Interviewer: The target is a bacterial DUF2325 domain-containing protein, or possibly one domain of it: MCVAVIGGVRRLGPHYLRAAERMGVELRLFNEPGAEMADKLYRADAMIIFTNMVSHNGRRLAKKAAKLHGIPVFMHHACGLCTLRECLNCLKIVSDASSGGRCS

The starting binder is a nanobody, numbered sequentially along its chain: QVQLQESGGGLVQPGGSLRLSCAASGSISNANAMGWYRQTPGNQRELVATIDKDGDTYYADSLKGRFTISRENAENTVYLQMNSLKPEDTAIYYCKYSVIERGIFARSYWGQGTQVTVSS

Where do they meet?

Designer: The nanobody covers the target's helical Tyr42 and Lys67 to His69, along with loop residues Asp45 and Gly70 to Pro72. Its framework residues Tyr37, Arg45 and Trp110 rest against the target's Tyr42, CDR2 faces Lys67 and Leu68, and CDR3 crosses Pro72. All structures and binding outcomes here are computed, not measured.

Interviewer: What does the first candidate, I104D in CDR3, do?

Designer: It is predicted to diminish binding. The binder's isoleucine only grazes the target's Val94, and with aspartate there is no reliable pose. A negative charge may be unwelcome beside that helix, but the contacts cannot establish this. The starting sequence remains the working design.

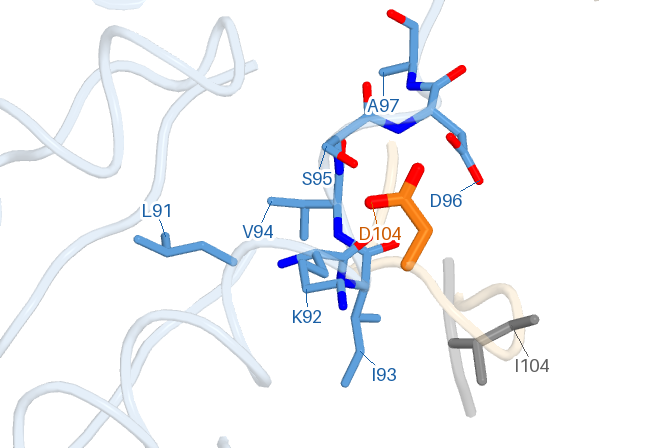
I104D laid onto the earlier pose near the target's Leu91 to Ala97, with the old side chain gray, the new one orange and target residues blue. In every panel, a dashed line is a polar contact in that particular model; the text follows the consensus of the predictions, so the two can differ.

Interviewer: And S108E, further along CDR3?

Designer: Predicted affinity is lower, so the serine stays. It hydrogen-bonds to the target's Asp45, whereas the glutamate version has no dependable placement. Replacing a hydroxyl with a carboxylate plausibly turns that attraction into repulsion.

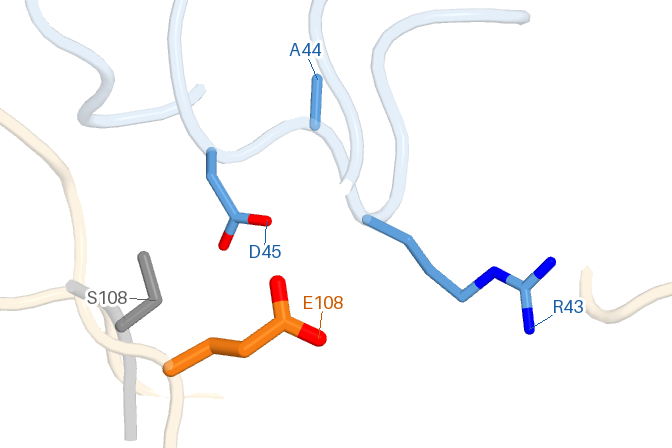
S108E beside the target's Arg43, Ala44 and Asp45.

Interviewer: What about I104K?

Designer: This change is predicted to boost binding, and it enters the working design. Where isoleucine brushes the target's Val94, lysine brushes Cys90 and Leu91. Such faint contacts explain little. Taken with the aspartate result, it suggests this spot prefers positive charge to negative, though no charged partner is evident.

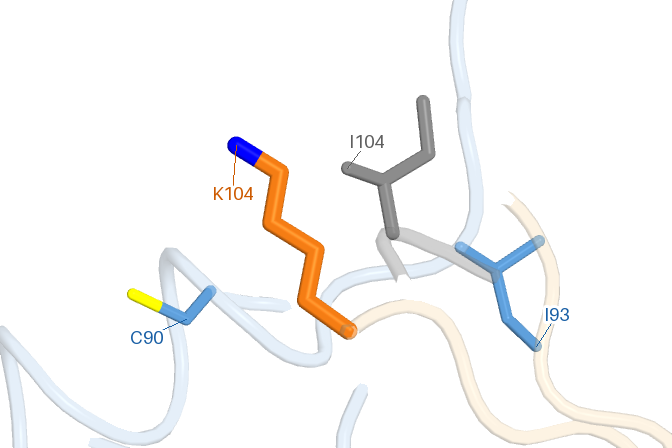
I104K near the target's Cys90 and Ile93.

Interviewer: How does T50A in CDR2 fare?

Designer: Its predicted affinity is lower, and threonine is kept. The threonine hydroxyl hydrogen-bonds to the backbone of the target's Leu68. Alanine cannot supply that bond, which may be why this candidate has no trustworthy pose.

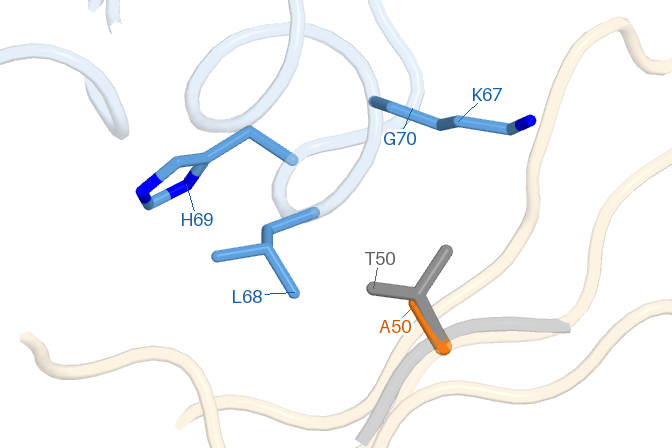
T50A laid onto the earlier pose by the target's Lys67 to Gly70.

Interviewer: What happens with I100H in CDR3?

Designer: Predicted affinity is higher, and histidine joins Lys104 in the working design. Isoleucine lies against the target's Pro72, while histidine reaches both Ile71 and Pro72. The pose also shifts. The binder's Asn32 now meets Gly70, Ala33 moves from Gly70 to His69, and Asp52 leans on Lys67. Meanwhile its Leu47 leaves Leu68, and Tyr58 stops packing against Lys67. The flat ring may suit this nonpolar loop, although the benefit could also come from the overall repositioning.

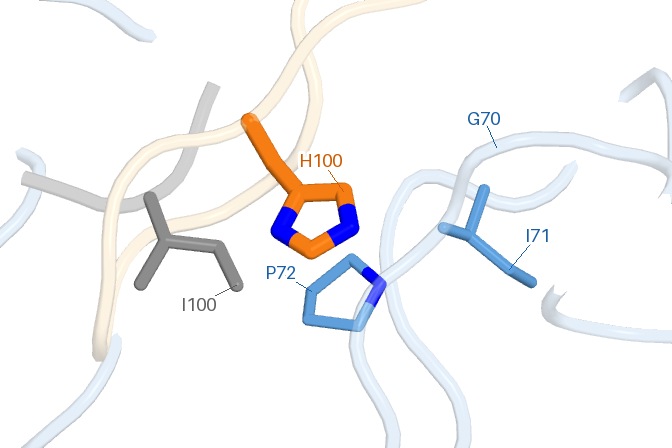
I100H against the target's Gly70, Ile71 and Pro72.

Interviewer: What comes of D54G in CDR2?

Designer: Predicted affinity is about the same, so the working design stands. The aspartate forms a salt bridge with the target's Lys67, while glycine makes no lasting contact. The binder's Asp52 also loses its packing against that lysine. The bridge from position 54 looks dispensable, perhaps because Asp52 also supplies a countercharge.

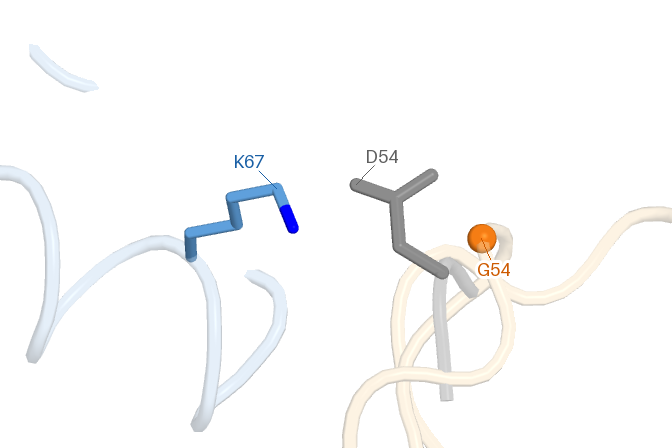
D54G near the target's Lys67.

Interviewer: And D52E, in the same loop?

Designer: That is predicted to diminish binding sharply, and it is dropped. The binder's Asp52 nestles against the target's Lys67 and Leu68 and forms a salt bridge with the lysine. Glutamate keeps the charge, yet no convincing pose emerges. Its extra methylene may be too much for a close fit.

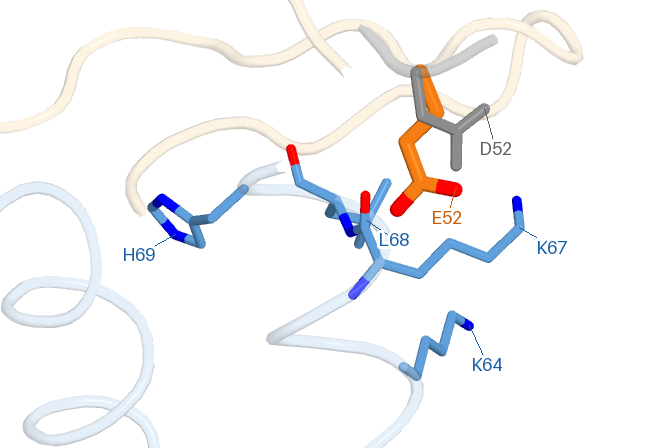
D52E laid onto the earlier pose among the target's Lys64, Lys67, Leu68 and His69.

Interviewer: What about D52Y?

Designer: Predicted affinity is lower, so aspartate stays. Tyrosine rests on the target's Lys67 and hydrogen-bonds to its backbone, but gives up the salt bridge and the Leu68 contact. Elsewhere, the binder's Gln44 gains packing and a hydrogen bond with Tyr42, and Leu47 returns to Leu68. However, its Asp54 loses the bridge to Lys67, Asn32 leaves Gly70, and Ala33 leaves His69. Together, the changes at position 52 suggest that both short length and negative charge matter.

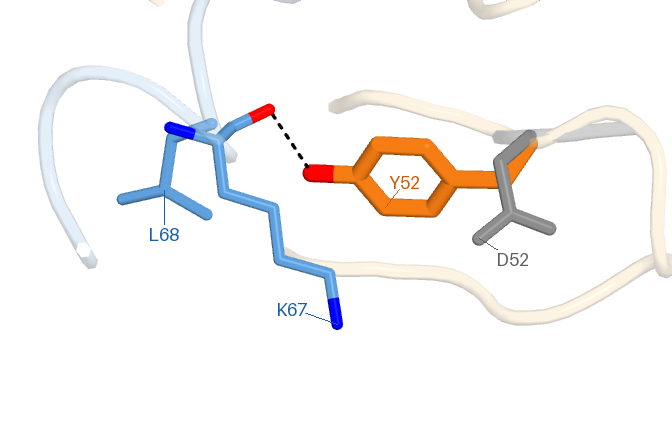
D52Y by the target's Lys67 and Leu68, with the old binder laid onto the new pose.

Interviewer: Back in CDR3, what does R107F do?

Designer: Predicted affinity is much lower, and arginine is retained. Although it hydrogen-bonds to the target's Ser99 in the starting design, it has no persistent partner in the working design. The phenylalanine version cannot be placed reliably, and the contacts do not say why. Arginine might support the loop's shape or solvent exposure.

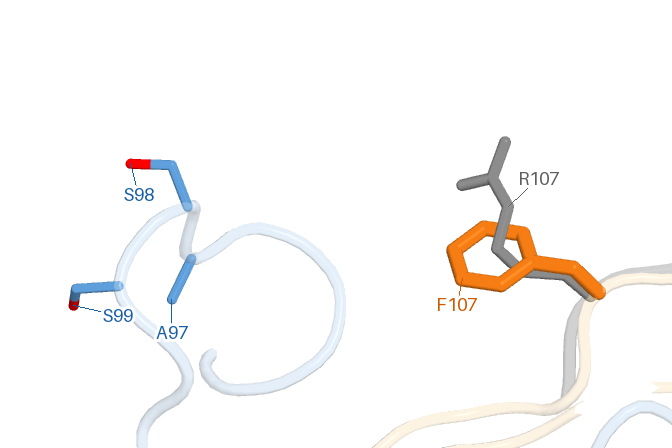
R107F near the target's Ala97, Ser98 and Ser99.

Interviewer: How about F105P?

Designer: It is predicted to boost binding greatly, and proline is carried forward. Phenylalanine touches the target's Met1, Val3, Asp45, Ala46, Leu91, Lys92 and Ser95, with a backbone hydrogen bond to Ser95. Proline keeps only the packing against Met1, Asp45, Leu91 and Ser95, and the binder's Asp52 stops packing on Lys67. But the binder's Gly103 gains a backbone-to-backbone hydrogen bond with the target's Cys103. Proline restricts backbone rotation, so it may hold CDR3 in a shape that favors this pairing.

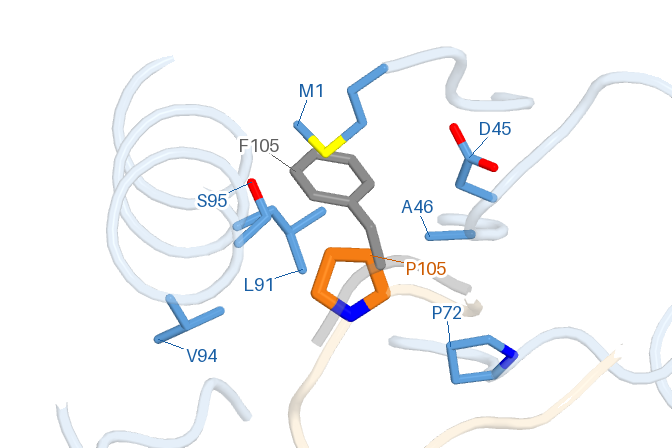
F105P among the target's Met1, Asp45, Ala46, Pro72, Leu91, Val94 and Ser95.

Interviewer: And P105W at that position?

Designer: Predicted affinity is far lower, so proline remains. Tryptophan keeps proline's partners, adds the target's Val3 and hydrogen-bonds to the backbone of Leu91. Yet the bond between the binder's Gly103 and the target's Cys103 disappears. Both aromatic residues touch more of the target than proline and fare worse, suggesting that loop shape counts for more than bulk here.

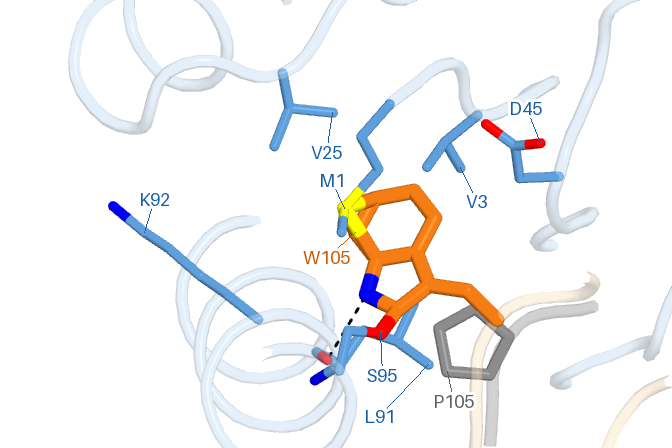
P105W among the target's Met1, Val3, Val25, Asp45, Leu91, Lys92 and Ser95.

Interviewer: What does D54E do in CDR2?

Designer: It leaves predicted binding essentially unchanged and is not adopted. Glutamate forms a salt bridge with the target's Lys67, just as aspartate does. Since glycine is tolerated too, position 54 seems much more forgiving than position 52.

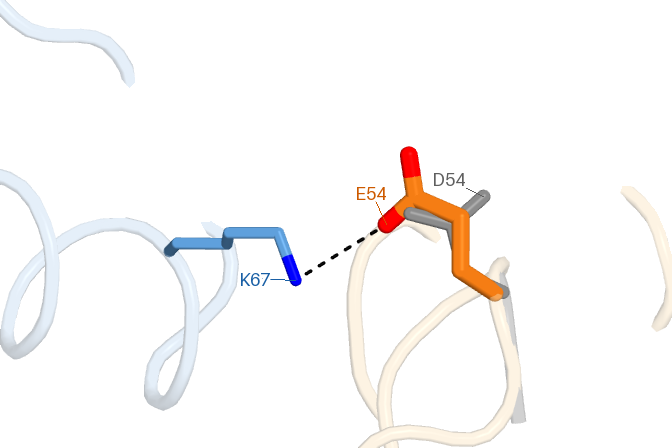
D54E beside the target's Lys67.

Interviewer: What about V99P in CDR3?

Designer: This change is predicted to diminish binding severely, and valine stays. Valine only skims the target's Gly70, and the proline version has no credible pose. So slight a contact hardly explains the loss. Proline may distort the backbone between the binder's Ser98 and His100, which both engage the target.

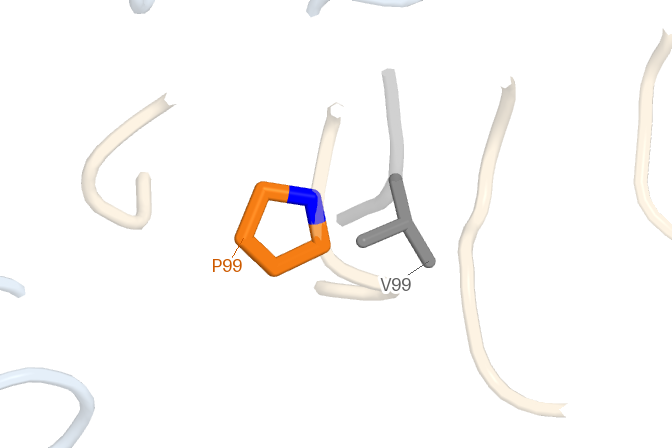
V99P, with no target residue close enough to be drawn.

Interviewer: How does G103S in CDR3 turn out?

Designer: Predicted affinity is lower, so glycine is kept. Glycine pairs its backbone with that of the target's Cys103. Serine hydrogen-bonds to the Cys103 backbone and touches the target's Arg102, but the backbone-to-backbone pairing is gone. The binder's Tyr58 gains a hydrogen bond to Asp39, and Asp52 packs on Lys67 again, without making up the difference. The original pairing may need a conformation that glycine adopts most easily.

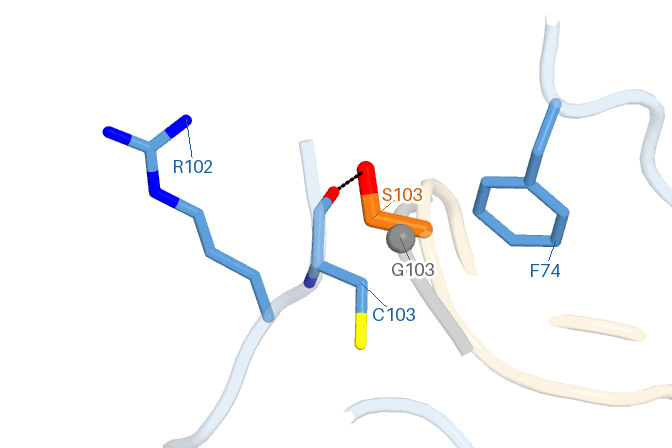
G103S near the target's Phe74, Arg102 and Cys103.

Interviewer: And G103E?

Designer: Predicted affinity is much lower, and the working design is unchanged. Glutamate loses the backbone bond and makes only glancing contact with the target's Phe74, Val94 and Cys103, although the binder's Asp52 regains its packing on Lys67. A long, charged side chain probably fits poorly among these largely nonpolar neighbors.

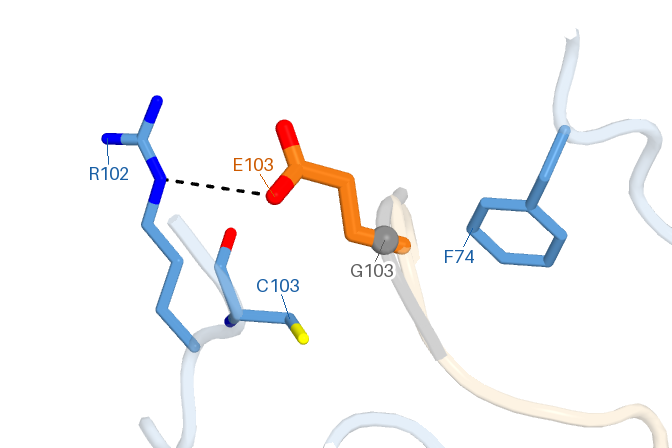
G103E near the target's Phe74, Arg102 and Cys103.

Interviewer: What happens with H100I, which restores the starting residue?

Designer: It is predicted to diminish binding greatly, so histidine stays. Isoleucine keeps the target's Pro72 but loses Ile71, and the pose shifts. The binder's Ala33, Gln44 and Leu47 gain packing on Gly70, Tyr42 and Leu68, respectively. However, its Asn32 leaves Gly70, and both Asp52 and Asp54 lose their salt bridges to Lys67. Histidine therefore still matters with Pro105 present, apparently by helping to seat the whole nanobody.

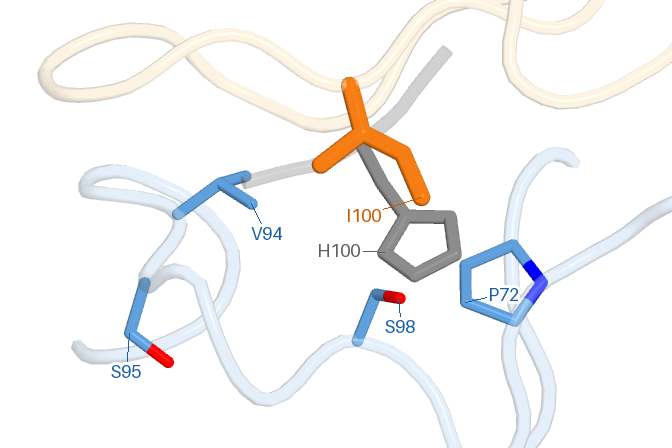
H100I near the target's Pro72, Val94, Ser95 and Ser98, with the old binder laid onto the new pose.

Interviewer: And G103P?

Designer: Predicted affinity is far lower, and glycine stays. Proline lacks a backbone NH and only brushes the target's Phe74, Leu91 and Val94, with no bond to Cys103. The binder's Arg102 gains a hydrogen bond to the target's Val73 backbone and packs on Phe74, while Asp52 again leans on Lys67. Every replacement tried at position 103 loses the backbone pairing, a likely reason they all fall behind.

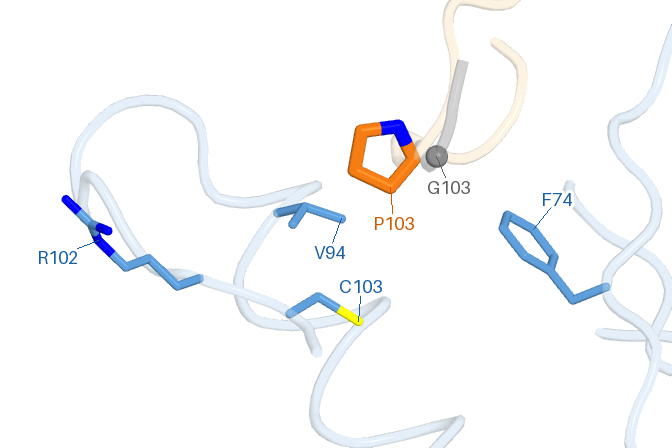
G103P near the target's Phe74, Val94, Arg102 and Cys103.

Interviewer: Which design comes out best overall?

Designer: The one combining I104K, I100H and F105P. Its interface is confidently modelled, and its predicted affinity is far higher than the start's. Its sequence is: QVQLQESGGGLVQPGGSLRLSCAASGSISNANAMGWYRQTPGNQRELVATIDKDGDTYYADSLKGRFTISRENAENTVYLQMNSLKPEDTAIYYCKYSVHERGKPARSYWGQGTQVTVSS

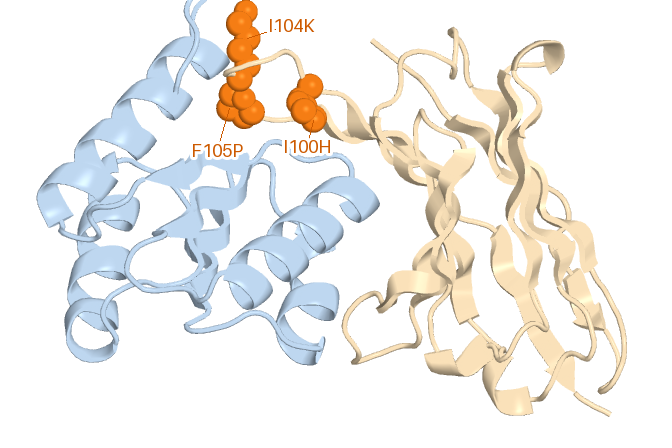
The whole final complex, with the target pale blue, the binder pale orange and the side chains that differ from the start as orange spheres.

Interviewer: So what does this target want from a binder?

Designer: The predictions favor a precisely shaped CDR3. That means histidine at 100 against the target's Ile71 and Pro72, glycine at 103 to pair with Cys103, lysine at 104 beside Val94, and compact proline at 105 against Met1, Asp45, Leu91 and Ser95. In CDR2, they favor a short acid at 52 facing the target's Lys67, with the binder's Asp54 and Asp56 also forming salt bridges, though position 54 tolerates change. The binder's Tyr37, Arg45 and Trp110 cover the target's Tyr42, but no candidate tests them.

The predictions argue against acids at 104 or 108, longer side chains at 52, large aromatics at 105, proline at 99 and replacing Gly103. They also favor keeping the binder's Thr50 and Arg107. Extra contacts appear to be a poor trade when they cost the backbone pairing or the charge match around the target's Lys67.